# Designing an antibody Fv against an ArsR family regulator

The target is an ArsR family transcriptional regulator from Halobacteriales: MCCCTEQTYRDWESQLDDLTPSAKFVYTVLEYEGPLTQKTLAEETRLSQRSVRSALSDLTEAGLVEERIYPADARQRLYALDTE

The starting Fv, numbered sequentially along each chain: VH: EVQLQQSGAELVKPGASVKLSCTASGFTYTSQNMHWVKQRPEQGLEWIGRILDDIGSTRYDPKFQGKATITADTSSNSAYLQVSSLTSEDTAVYYCARFEILQFALLYWGQGTSVTVSS VL: DIQMTQTTSSLSASLGDRVTISCRASQDVRNRLNWYQQKPDGTVKLLIYYADKLESGVPSRFSGSGSGTDYSLTISNLEQEDVATYFCQQSYSKLLTFGGGTKLEIK

Folding the sequences together gives this model.
């Protein structure tokens, strides 16, 4: 699944202009739901694990997302919007 | 095909609590959300809150904070709504619904569970 | 908390009519505005999402419009099966809120 609705991104595009549609969509989900694991992101967005990983890499490189330890299971990572 | 099946009607006494269930089927995975919506007789729909069932994260409308408790059991594909300290204001039909991020909307709805609080 | 207002609580119309149901948000909801149909038996389904997108399987006589704080649902060529209560709902906020509903009857 590579298609996100253009309506999902309309209000946010000015801040995310250089990102792929998948990265914009992942950003929007994290903003709306709060910190999530890669597994949950893939399931909610219907993106492949590879697409989610690529989107998270792009968002982290852009300084928009940070990786955190998942308190319930330290072998997993939570991804959250960078609050600054 | 996605279906949300809710537990049967409840007749309960004031001051008691009730726990309603919603079981999902037709999903390939169960780490998604469950939302709960209240409708009093001849009234509109009120969003109560939701759970992200994989991580147990909950969010509630402030009007239901302390009144409603949402839980989930991912092994049974079920979510639960507990309503405590029941009064006549809690007499309502309660719906479960699944939120779909692609539409940013409640796409799948249960059939509703009627709760009657008799004085 | 975003308040959603449907000032018309009930509406009567004839078969074949075109009806419009209005919804106003207390602040800009950036087109994250949905419409639901609740049939008399209690069955609820999504009709419109993102203000103007028709959900799969919904008849094309339903349409949505609007932006900012003012949104509308239009039903053209009204049919008997359209007897229902129609709710708007915003999903811009993390706290979802519904309008009060507009009950549509066929006279």
């Amino acid at each position: 699944m590579c298609c996100c609705t253009e309506q999902t991104y309309r209000d946010w595009e000015s801040q995310l202009d250089d990102l792929t549609p998948s990265a914009k969509f992942v950003y929007t989900v994290l903003e709306y739901e709060g910190p999530l694991t890669q597994k949950t992101l893939a399931e909610e967005t219907r993106l492949s694990q590879r697409s989610v990983r690529s989107a998270l890499s792009d968002l982290t490189e852009a300084g928009l997302v940070e990786e955190r330890i998942y308190p319930a299971d330290a072998r997993q990572r939570l991804y959250a919007l960078d609050t600054e | 095909e996605v279906q949300l099946q809710q537990s049967g009607a409840e007749l309960v006494k004031p001051g008691a609590s009730v726990k309603l269930s919603c079981t999902a089927s037709g999903f390939t995975y169960t780490s998604q959300n469950m939302h709960w919506v209240k409708q009093r007789p001849e009234q509109g729909l009120e969003w109560i809150g939701r759970i992200l069932d994989d991580i147990g994260s909950t969010r509630y409308d402030p009007k239901f904070q302390g009144k409603a408790t949402i839980t989930a059991d991912t092994s049974s594909n079920s979510a639960y709504l507990q309503v405590s300290s029941l009064t006549s204001e809690d007499t309502a039909v309660y719906y479960c619904a699944r939120f779909e991020i692609l539409q940013f909307a409640l796409l799948y709805w249960g059939q509703g569970t009627s709760v009657t609080v008799s004085s | 908390d975003i308040q959603m207002t449907q000032t018309t609580s009930s509406l009567s119309a004839s078969l074949g009519d075109r009806v419009t149901i209005s919804c106003r948000a207390s602040q800009d909801v950036r087109n994250r505005l949905n419409w639901y149909q609740q049939k008399p038996d209690g069955t609820v389904k999504l009709l419109i999402y993102y203000a103007d997108k028709l959900e799969s399987g919904v008849p094309s006589r339903f349409s949505g419009s609007g932006s900012g704080t003012d949104y509308s649902l239009t039903i053209s060529n009204l049919e008997q099966e359209d007897v229902a209560t129609y709710f708007c709902q915003q999903s811009y906020s993390k706290l979802l809120t519904f309008g009060g509903g507009t009950k549509l009857e066929i006279k």

Every structure and binding outcome here comes from a model, and none has been measured.

## Around target Y32 and E33

Trial 1. Would the VH R50N, VL L96A variant be a stronger or a weaker candidate than the starting design?

Prediction: Weaker, it seems, so the start remains the incumbent, the best design so far. VH R50 in CDR-H2 forms a salt bridge with target E33, and VL L96 in CDR-L3 grazes target Y32. The variant cannot be placed reliably. Short, neutral asparagine cannot supply the charge pair, a plausible but untested cause.

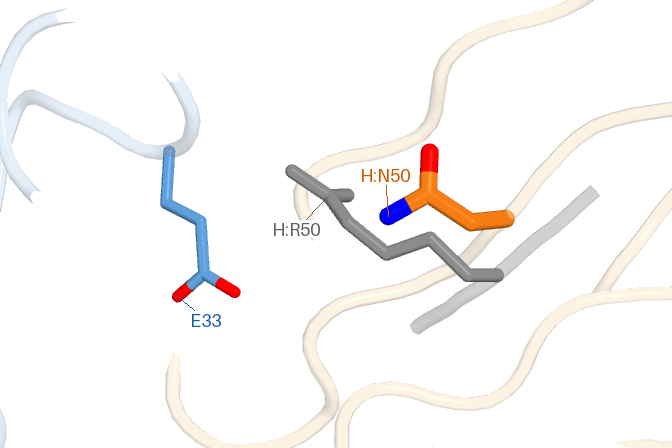
VH R50N beside target E33, with the old side chain gray, the new one orange and target residues blue. In every panel, a dashed line is a polar contact in that particular model; a bond that most other predictions lack is treated as absent in the text.

Trial 2. Is VL Y92F an upgrade over the incumbent?

Prediction: No, it is a sideways move and is not kept. Either ring only brushes target Y32 from CDR-L3, so the hydroxyl appears dispensable.

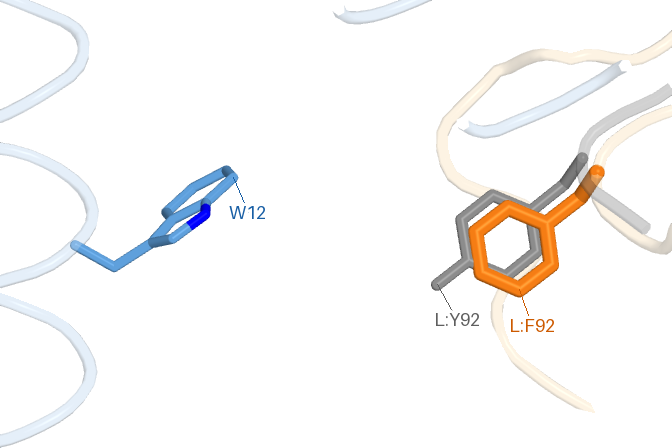
VL Y92F with target W12.

Trial 3. After VH F99Y and VL Y92F, does the Fv bind more or less avidly?

Prediction: Less avidly, with no dependable binding geometry. Since VL Y92F alone is neutral, suspicion falls on VH F99Y. The CDR-H3 phenylalanine rests against target Y32, where an added polar group may fit poorly.

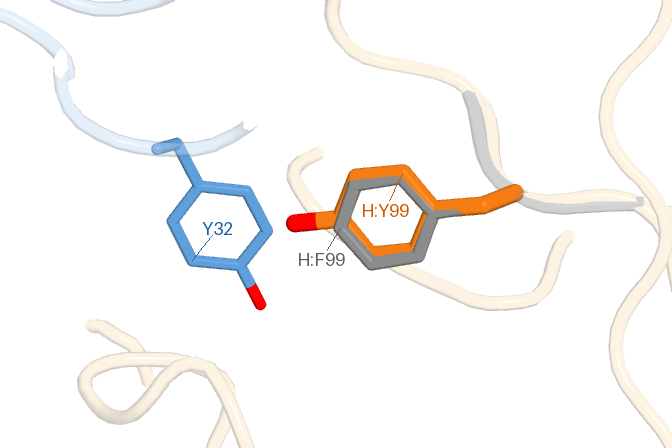
VH F99Y near target Y32, overlaid on the earlier pose.

Trial 4. Would the Fv bind better or worse after VH R59N and VL R32L?

Prediction: Worse, apparently, and its placement is uncertain. VH R59 in CDR-H2 hydrogen-bonds to the backbone of target Y32, while VL R32 in CDR-L1 skims target T28 and Y32. Asparagine may be too short for that bond, and losing both positive charges may matter on this acidic surface.

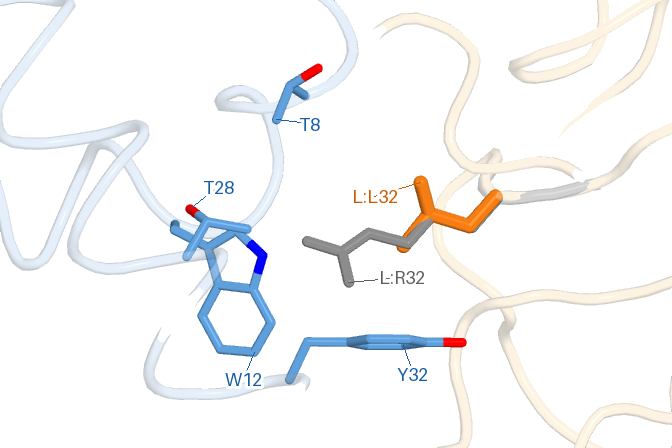
VL R32L with target T8, W12, T28 and Y32, overlaid on the earlier pose.

Trial 5. Would ordering VL K53R with VL S93V give me a better binder?

Prediction: No, a worse one, without a settled pose. VL K53 in CDR-L2 has no lasting target contact, whereas VL S93 in CDR-L3 bonds to target Y32 through its backbone. Branched valine might distort that loop.

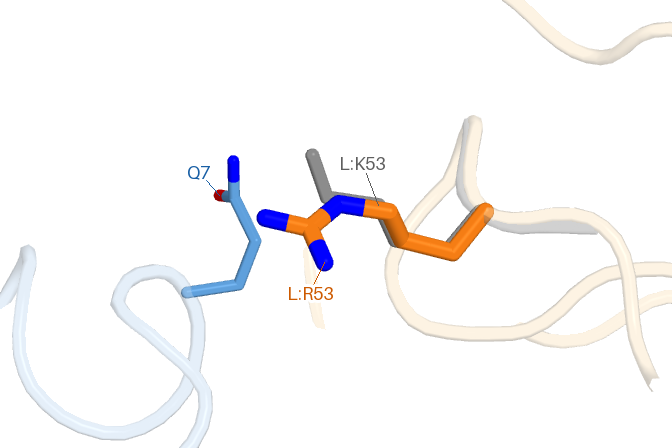
VL K53R near target Q7, overlaid on the earlier pose.

## The heavy-chain loops and their light-chain neighbours

Trial 6. Does VH S31R with VH L102T favour or disfavour binding?

Prediction: It favours binding, and the pair enters the incumbent. In CDR-H1, serine's hydrogen bond to target E43 gives way to arginine's salt bridge, backbone bond and packing there, despite the nearby positive target K39. In CDR-H3, the smaller threonine keeps leucine's contact with target F25 but lets go of R46. VH N33 also gains a bond to target E33, and VH I101 meets target Y32. Either mutation could be responsible.

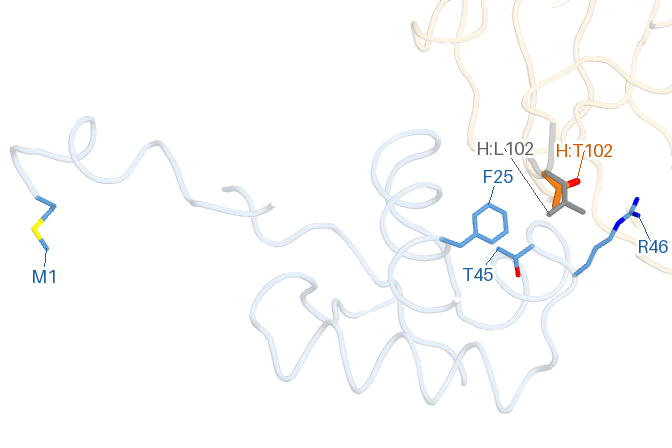
VH L102T with target M1, F25, T45 and R46.

Trial 7. Would the VH E100Q, VL S91W variant be a stronger or a weaker candidate?

Prediction: Weaker, it seems, and the model cannot place it with confidence. Glutamine removes the charge behind the salt bridge from VH E100, in CDR-H3, to target R46. Tryptophan may also crowd CDR-L3, where the VL S91 backbone bonds to target Y32.

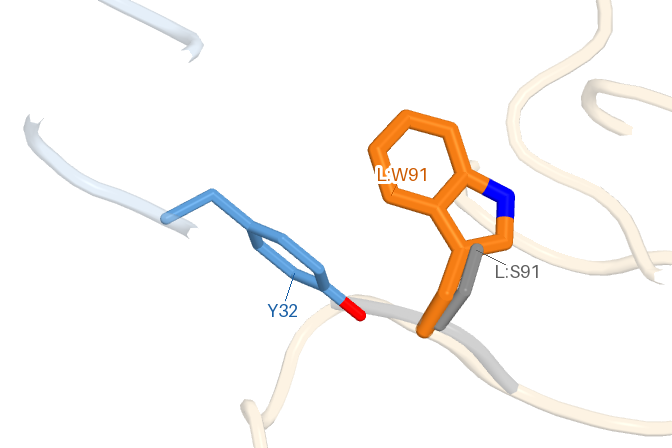
VL S91W near target Y32, overlaid on the earlier pose.

Trial 8. Is VH R31K with VL S93Y an upgrade?

Prediction: No, it is a large downgrade, with no trustworthy pose. Lysine keeps the charge that pairs with target E43 but offers fewer hydrogen-bond donors. Tyrosine, like valine earlier, enlarges VL S93 at its backbone bond to target Y32, hinting that this position needs to stay small.

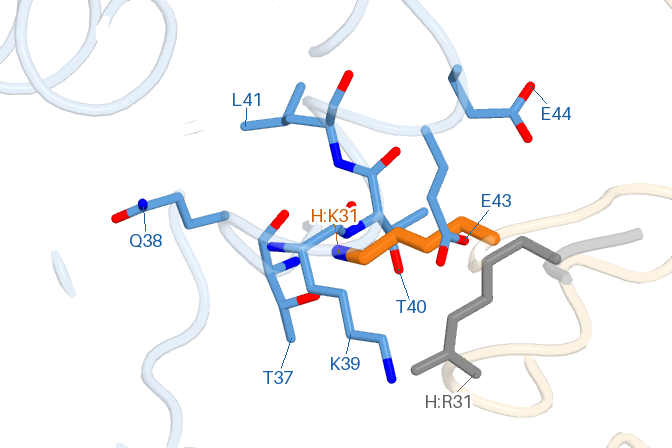
VH R31K beside target T37 through L41, E43 and E44, overlaid on the earlier pose.

Trial 9. After VH L52I and VL R30G, does the Fv bind more or less avidly?

Prediction: Much more avidly, and both mutations are carried forward. In CDR-H2, leucine lies against target E33, while isoleucine also reaches L36, perhaps because its branching fits that nonpolar spot. VH D54 gains a bond to target T40, and VH T102 meets target T45. VL position 30 in CDR-L1 has no stable contact either way, though glycine could contribute indirectly.

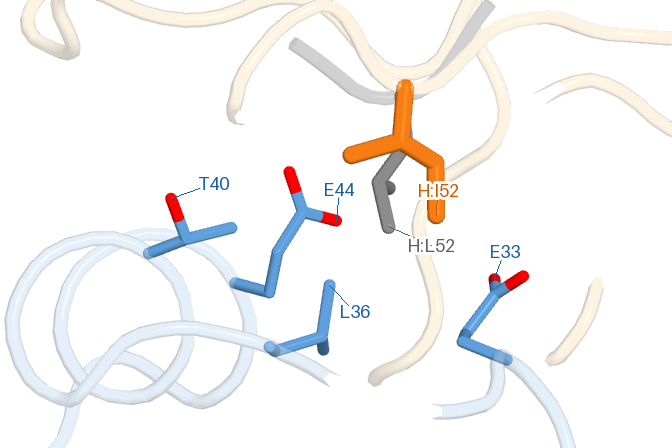
VH L52I among target E33, L36, T40 and E44.

Trial 10. Would the Fv bind better or worse after VH D54E and VH I101V?

Prediction: Worse, apparently. The longer glutamate in CDR-H2 keeps aspartate's bonds to target T40 and Y70 and adds bonds to T37. But valine in CDR-H3, a carbon shorter, holds target V29 and E44 while losing Y32 and E33. VH R50 also loses target E33, and VH I52 loses target L36. Gains at the edge seem not to repay losses at the centre.

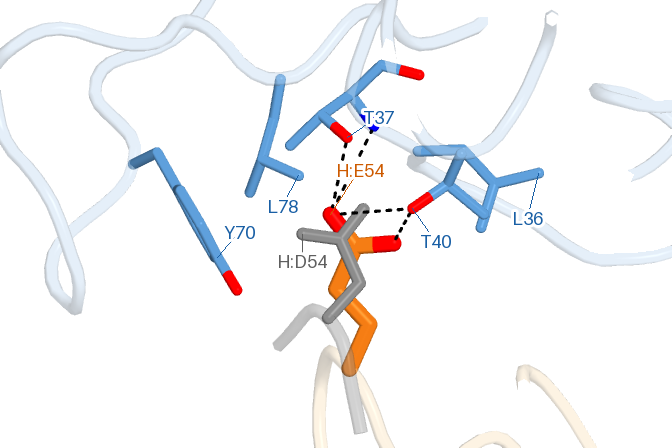
VH D54E with target L36, T37, T40, Y70 and L78.

Trial 11. Would ordering VH R31N with VH D54A give me a better binder?

Prediction: No, an equivalent one, so the incumbent stays. Asparagine keeps the backbone bond to target E43, adds a bond to E44 and removes the positive charge near K39. Alanine gives up its bonds to target T40 and Y70, while VH N33 gains packing on target E44 and VH I55 on target L36. These changes may cancel.

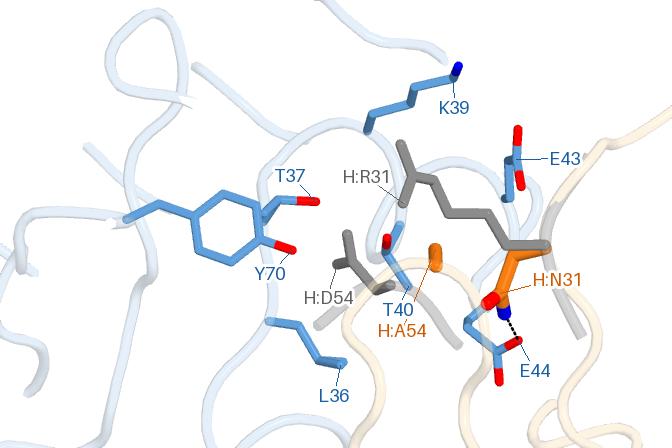
VH R31N and VH D54A with target L36, T37, K39, T40, E43, E44 and Y70.

Trial 12. Does VH T30H with VH R59I favour or disfavour binding?

Prediction: It disfavours binding. VH T30 in CDR-H1 bonds to target E43 through backbone and side chain, whereas histidine hardly reaches it. Isoleucine has no side-chain donor to replace the bond from VH R59 to the target Y32 backbone. Contacts with target L36 and T45 also disappear, as does the salt bridge from VH R98 to target E44.

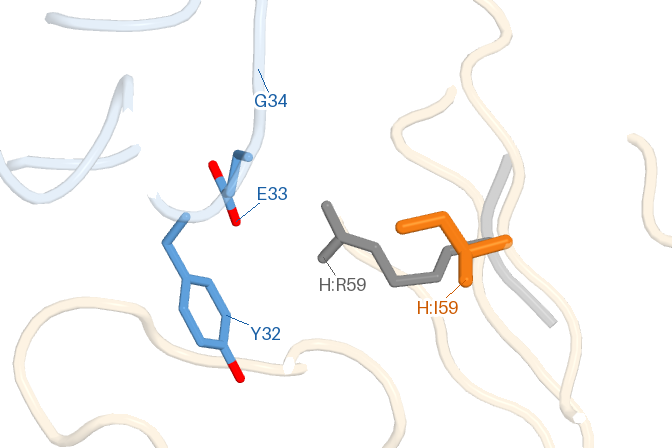
VH R59I near target Y32, E33 and G34.

## In and around the CDR3 loops

Trial 13. Would the VH R98K, VL K94V variant be a stronger or a weaker candidate?

Prediction: Far weaker, it seems, with its position unresolved. VH R98 pairs with target E44, which lysine could in principle also do. VL K94 bonds to the target E31 backbone and lies along E31 and Y32, a reach that short, nonpolar valine lacks. That may be the costlier loss.

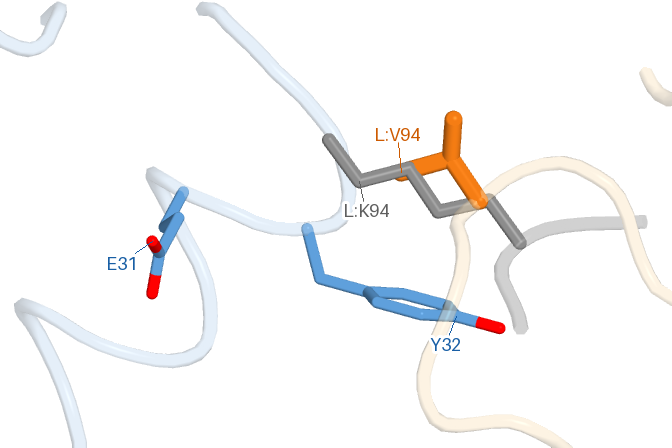
VL K94V beside target E31 and Y32.

Trial 14. Is VH A105S an upgrade?

Prediction: Yes, it is an upgrade and joins the incumbent. Neither side chain holds the target, and neighbouring VH F104 even loses target T28. The contacts do not explain the gain, though the new hydroxyl might influence the shape of CDR-H3.

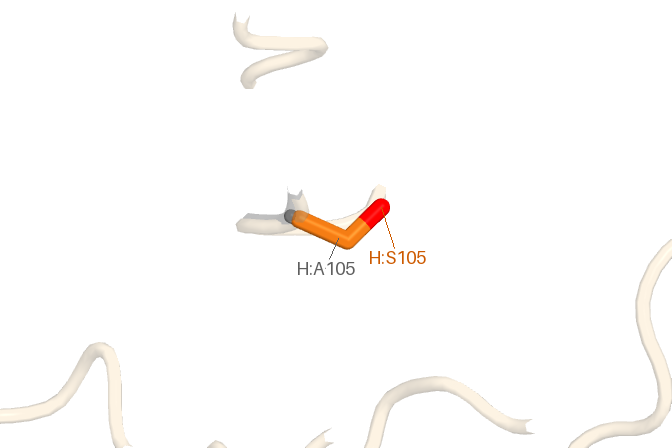
VH A105S, with no target residue close enough to show.

Trial 15. After VH F99W and VH F104Y, does the Fv bind more or less avidly?

Prediction: Far less avidly. Both new rings still meet target Y32, and tryptophan adds a bond to E33. However, VH N33 and VH R98 lose target E44, and VH I101 loses target Y32. Larger, more polar rings may unsettle a snug arrangement, consistent with the VH F99Y result.

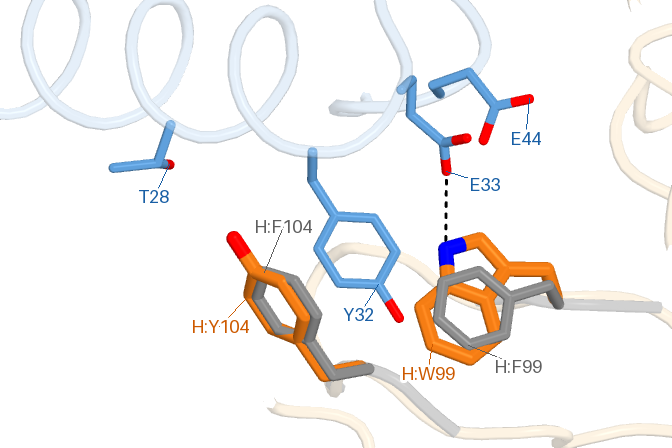
VH F99W and VH F104Y with target T28, Y32, E33 and E44.

Trial 16. Would the Fv bind better or worse after VH I52L and VL S91L?

Prediction: Much worse, with no reliable placement. The first mutation restores the leucine that earlier fell short of target L36. The second again adds bulk where VL S91 bonds to target Y32. Both may hurt.

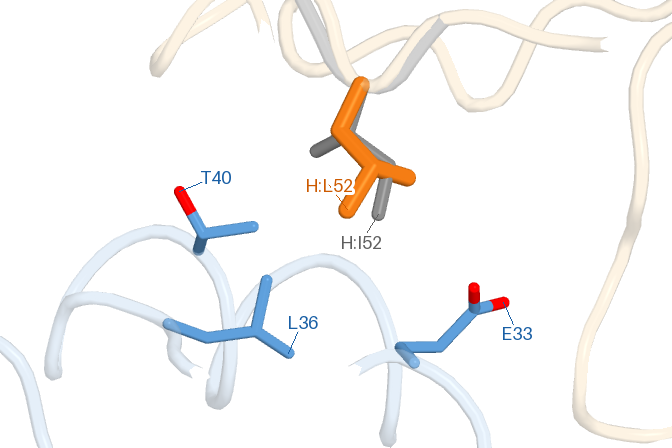
VH I52L with target E33, L36 and T40, overlaid on the earlier pose.

## Along the target's T40–E44 helix

Trial 17. Would ordering VH R31S with VH D53T give me a better binder?

Prediction: Yes, a better one, and both mutations are kept. By now arginine lies against target K39, T40 and E43 and bonds to T40, but has no salt bridge to offset the like charge of K39. Serine removes that charge and bonds to target E43 through its backbone. VH Y29 gains target R46 and VH T30 a backbone bond to target E43, although VH D54 loses target T37 and VH R98 its salt bridge. Position 53 in CDR-H2 makes no persistent contact, but shedding its negative charge could also help.

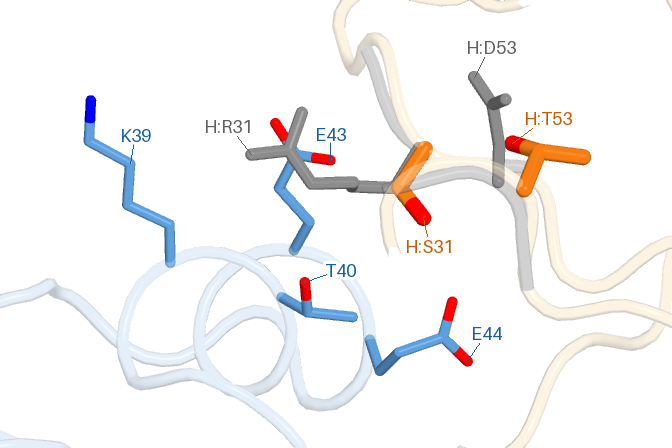
VH R31S and VH D53T with target K39, T40, E43 and E44.

Trial 18. Does VH Y29L with VH D54N favour or disfavour binding?

Prediction: It disfavours binding. The CDR-H1 tyrosine spans target E43 and R46, while leucine only grazes E43. Asparagine keeps the bond to target T40 and removes a like charge near E43, but packing against T40 and L36 is lost. Since alanine was tolerated at VH 54 in another pairing, the missing ring is the likelier cause.

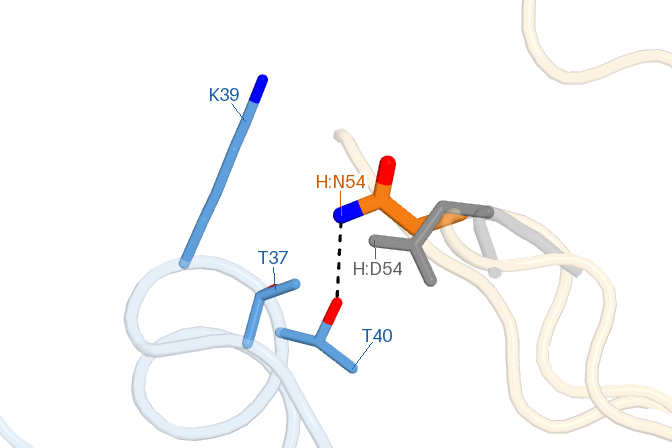
VH D54N with target T37, K39 and T40.

## What the target wants

The best design comes from trial 17 and is predicted to bind far better than the start, with a confidently modelled interface. It carries VH L52I, D53T, L102T and A105S, plus VL R30G.

Its sequence: VH: EVQLQQSGAELVKPGASVKLSCTASGFTYTSQNMHWVKQRPEQGLEWIGRIITDIGSTRYDPKFQGKATITADTSSNSAYLQVSSLTSEDTAVYYCARFEITQFSLLYWGQGTSVTVSS VL: DIQMTQTTSSLSASLGDRVTISCRASQDVGNRLNWYQQKPDGTVKLLIYYADKLESGVPSRFSGSGSGTDYSLTISNLEQEDVATYFCQQSYSKLLTFGGGTKLEIK

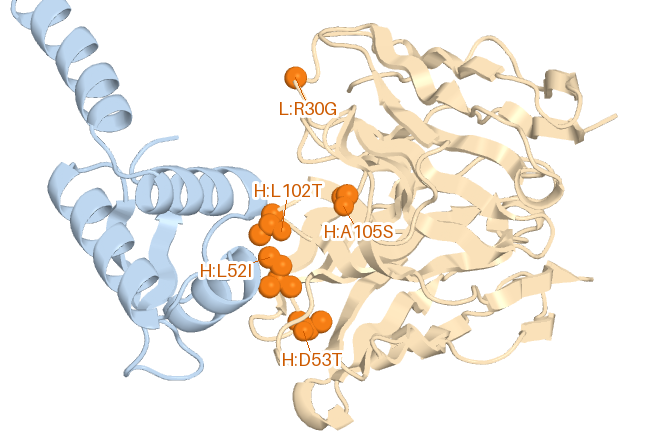
The final complex, with the target pale blue, the Fv pale orange and side chains that differ from the start as orange spheres.

The predictions favour enclosing target Y32 with phenylalanines at VH 99 and 104, isoleucine at VH 101, the long VL K94, and small serines at VL 91 and 93 whose backbones bond to it. They favour complementary charges, with VH R50 and R59 facing target E33 and VH E100 facing target R46.

Around target E43 and E44, the preferred set is aromatic VH Y29 with the small polar VH T30, S31 and N33. Branched VH I52 suits target L36, and compact VH T102 suits target F25, T45 and R46. VH 31 and 54 allow some variation.

The models argue against enlarging the residues around target Y32, removing the paired charges, or trading central packing for peripheral hydrogen bonds. Most of these preferences rest on paired mutations, and only VH A105S improves the prediction in a trial of its own.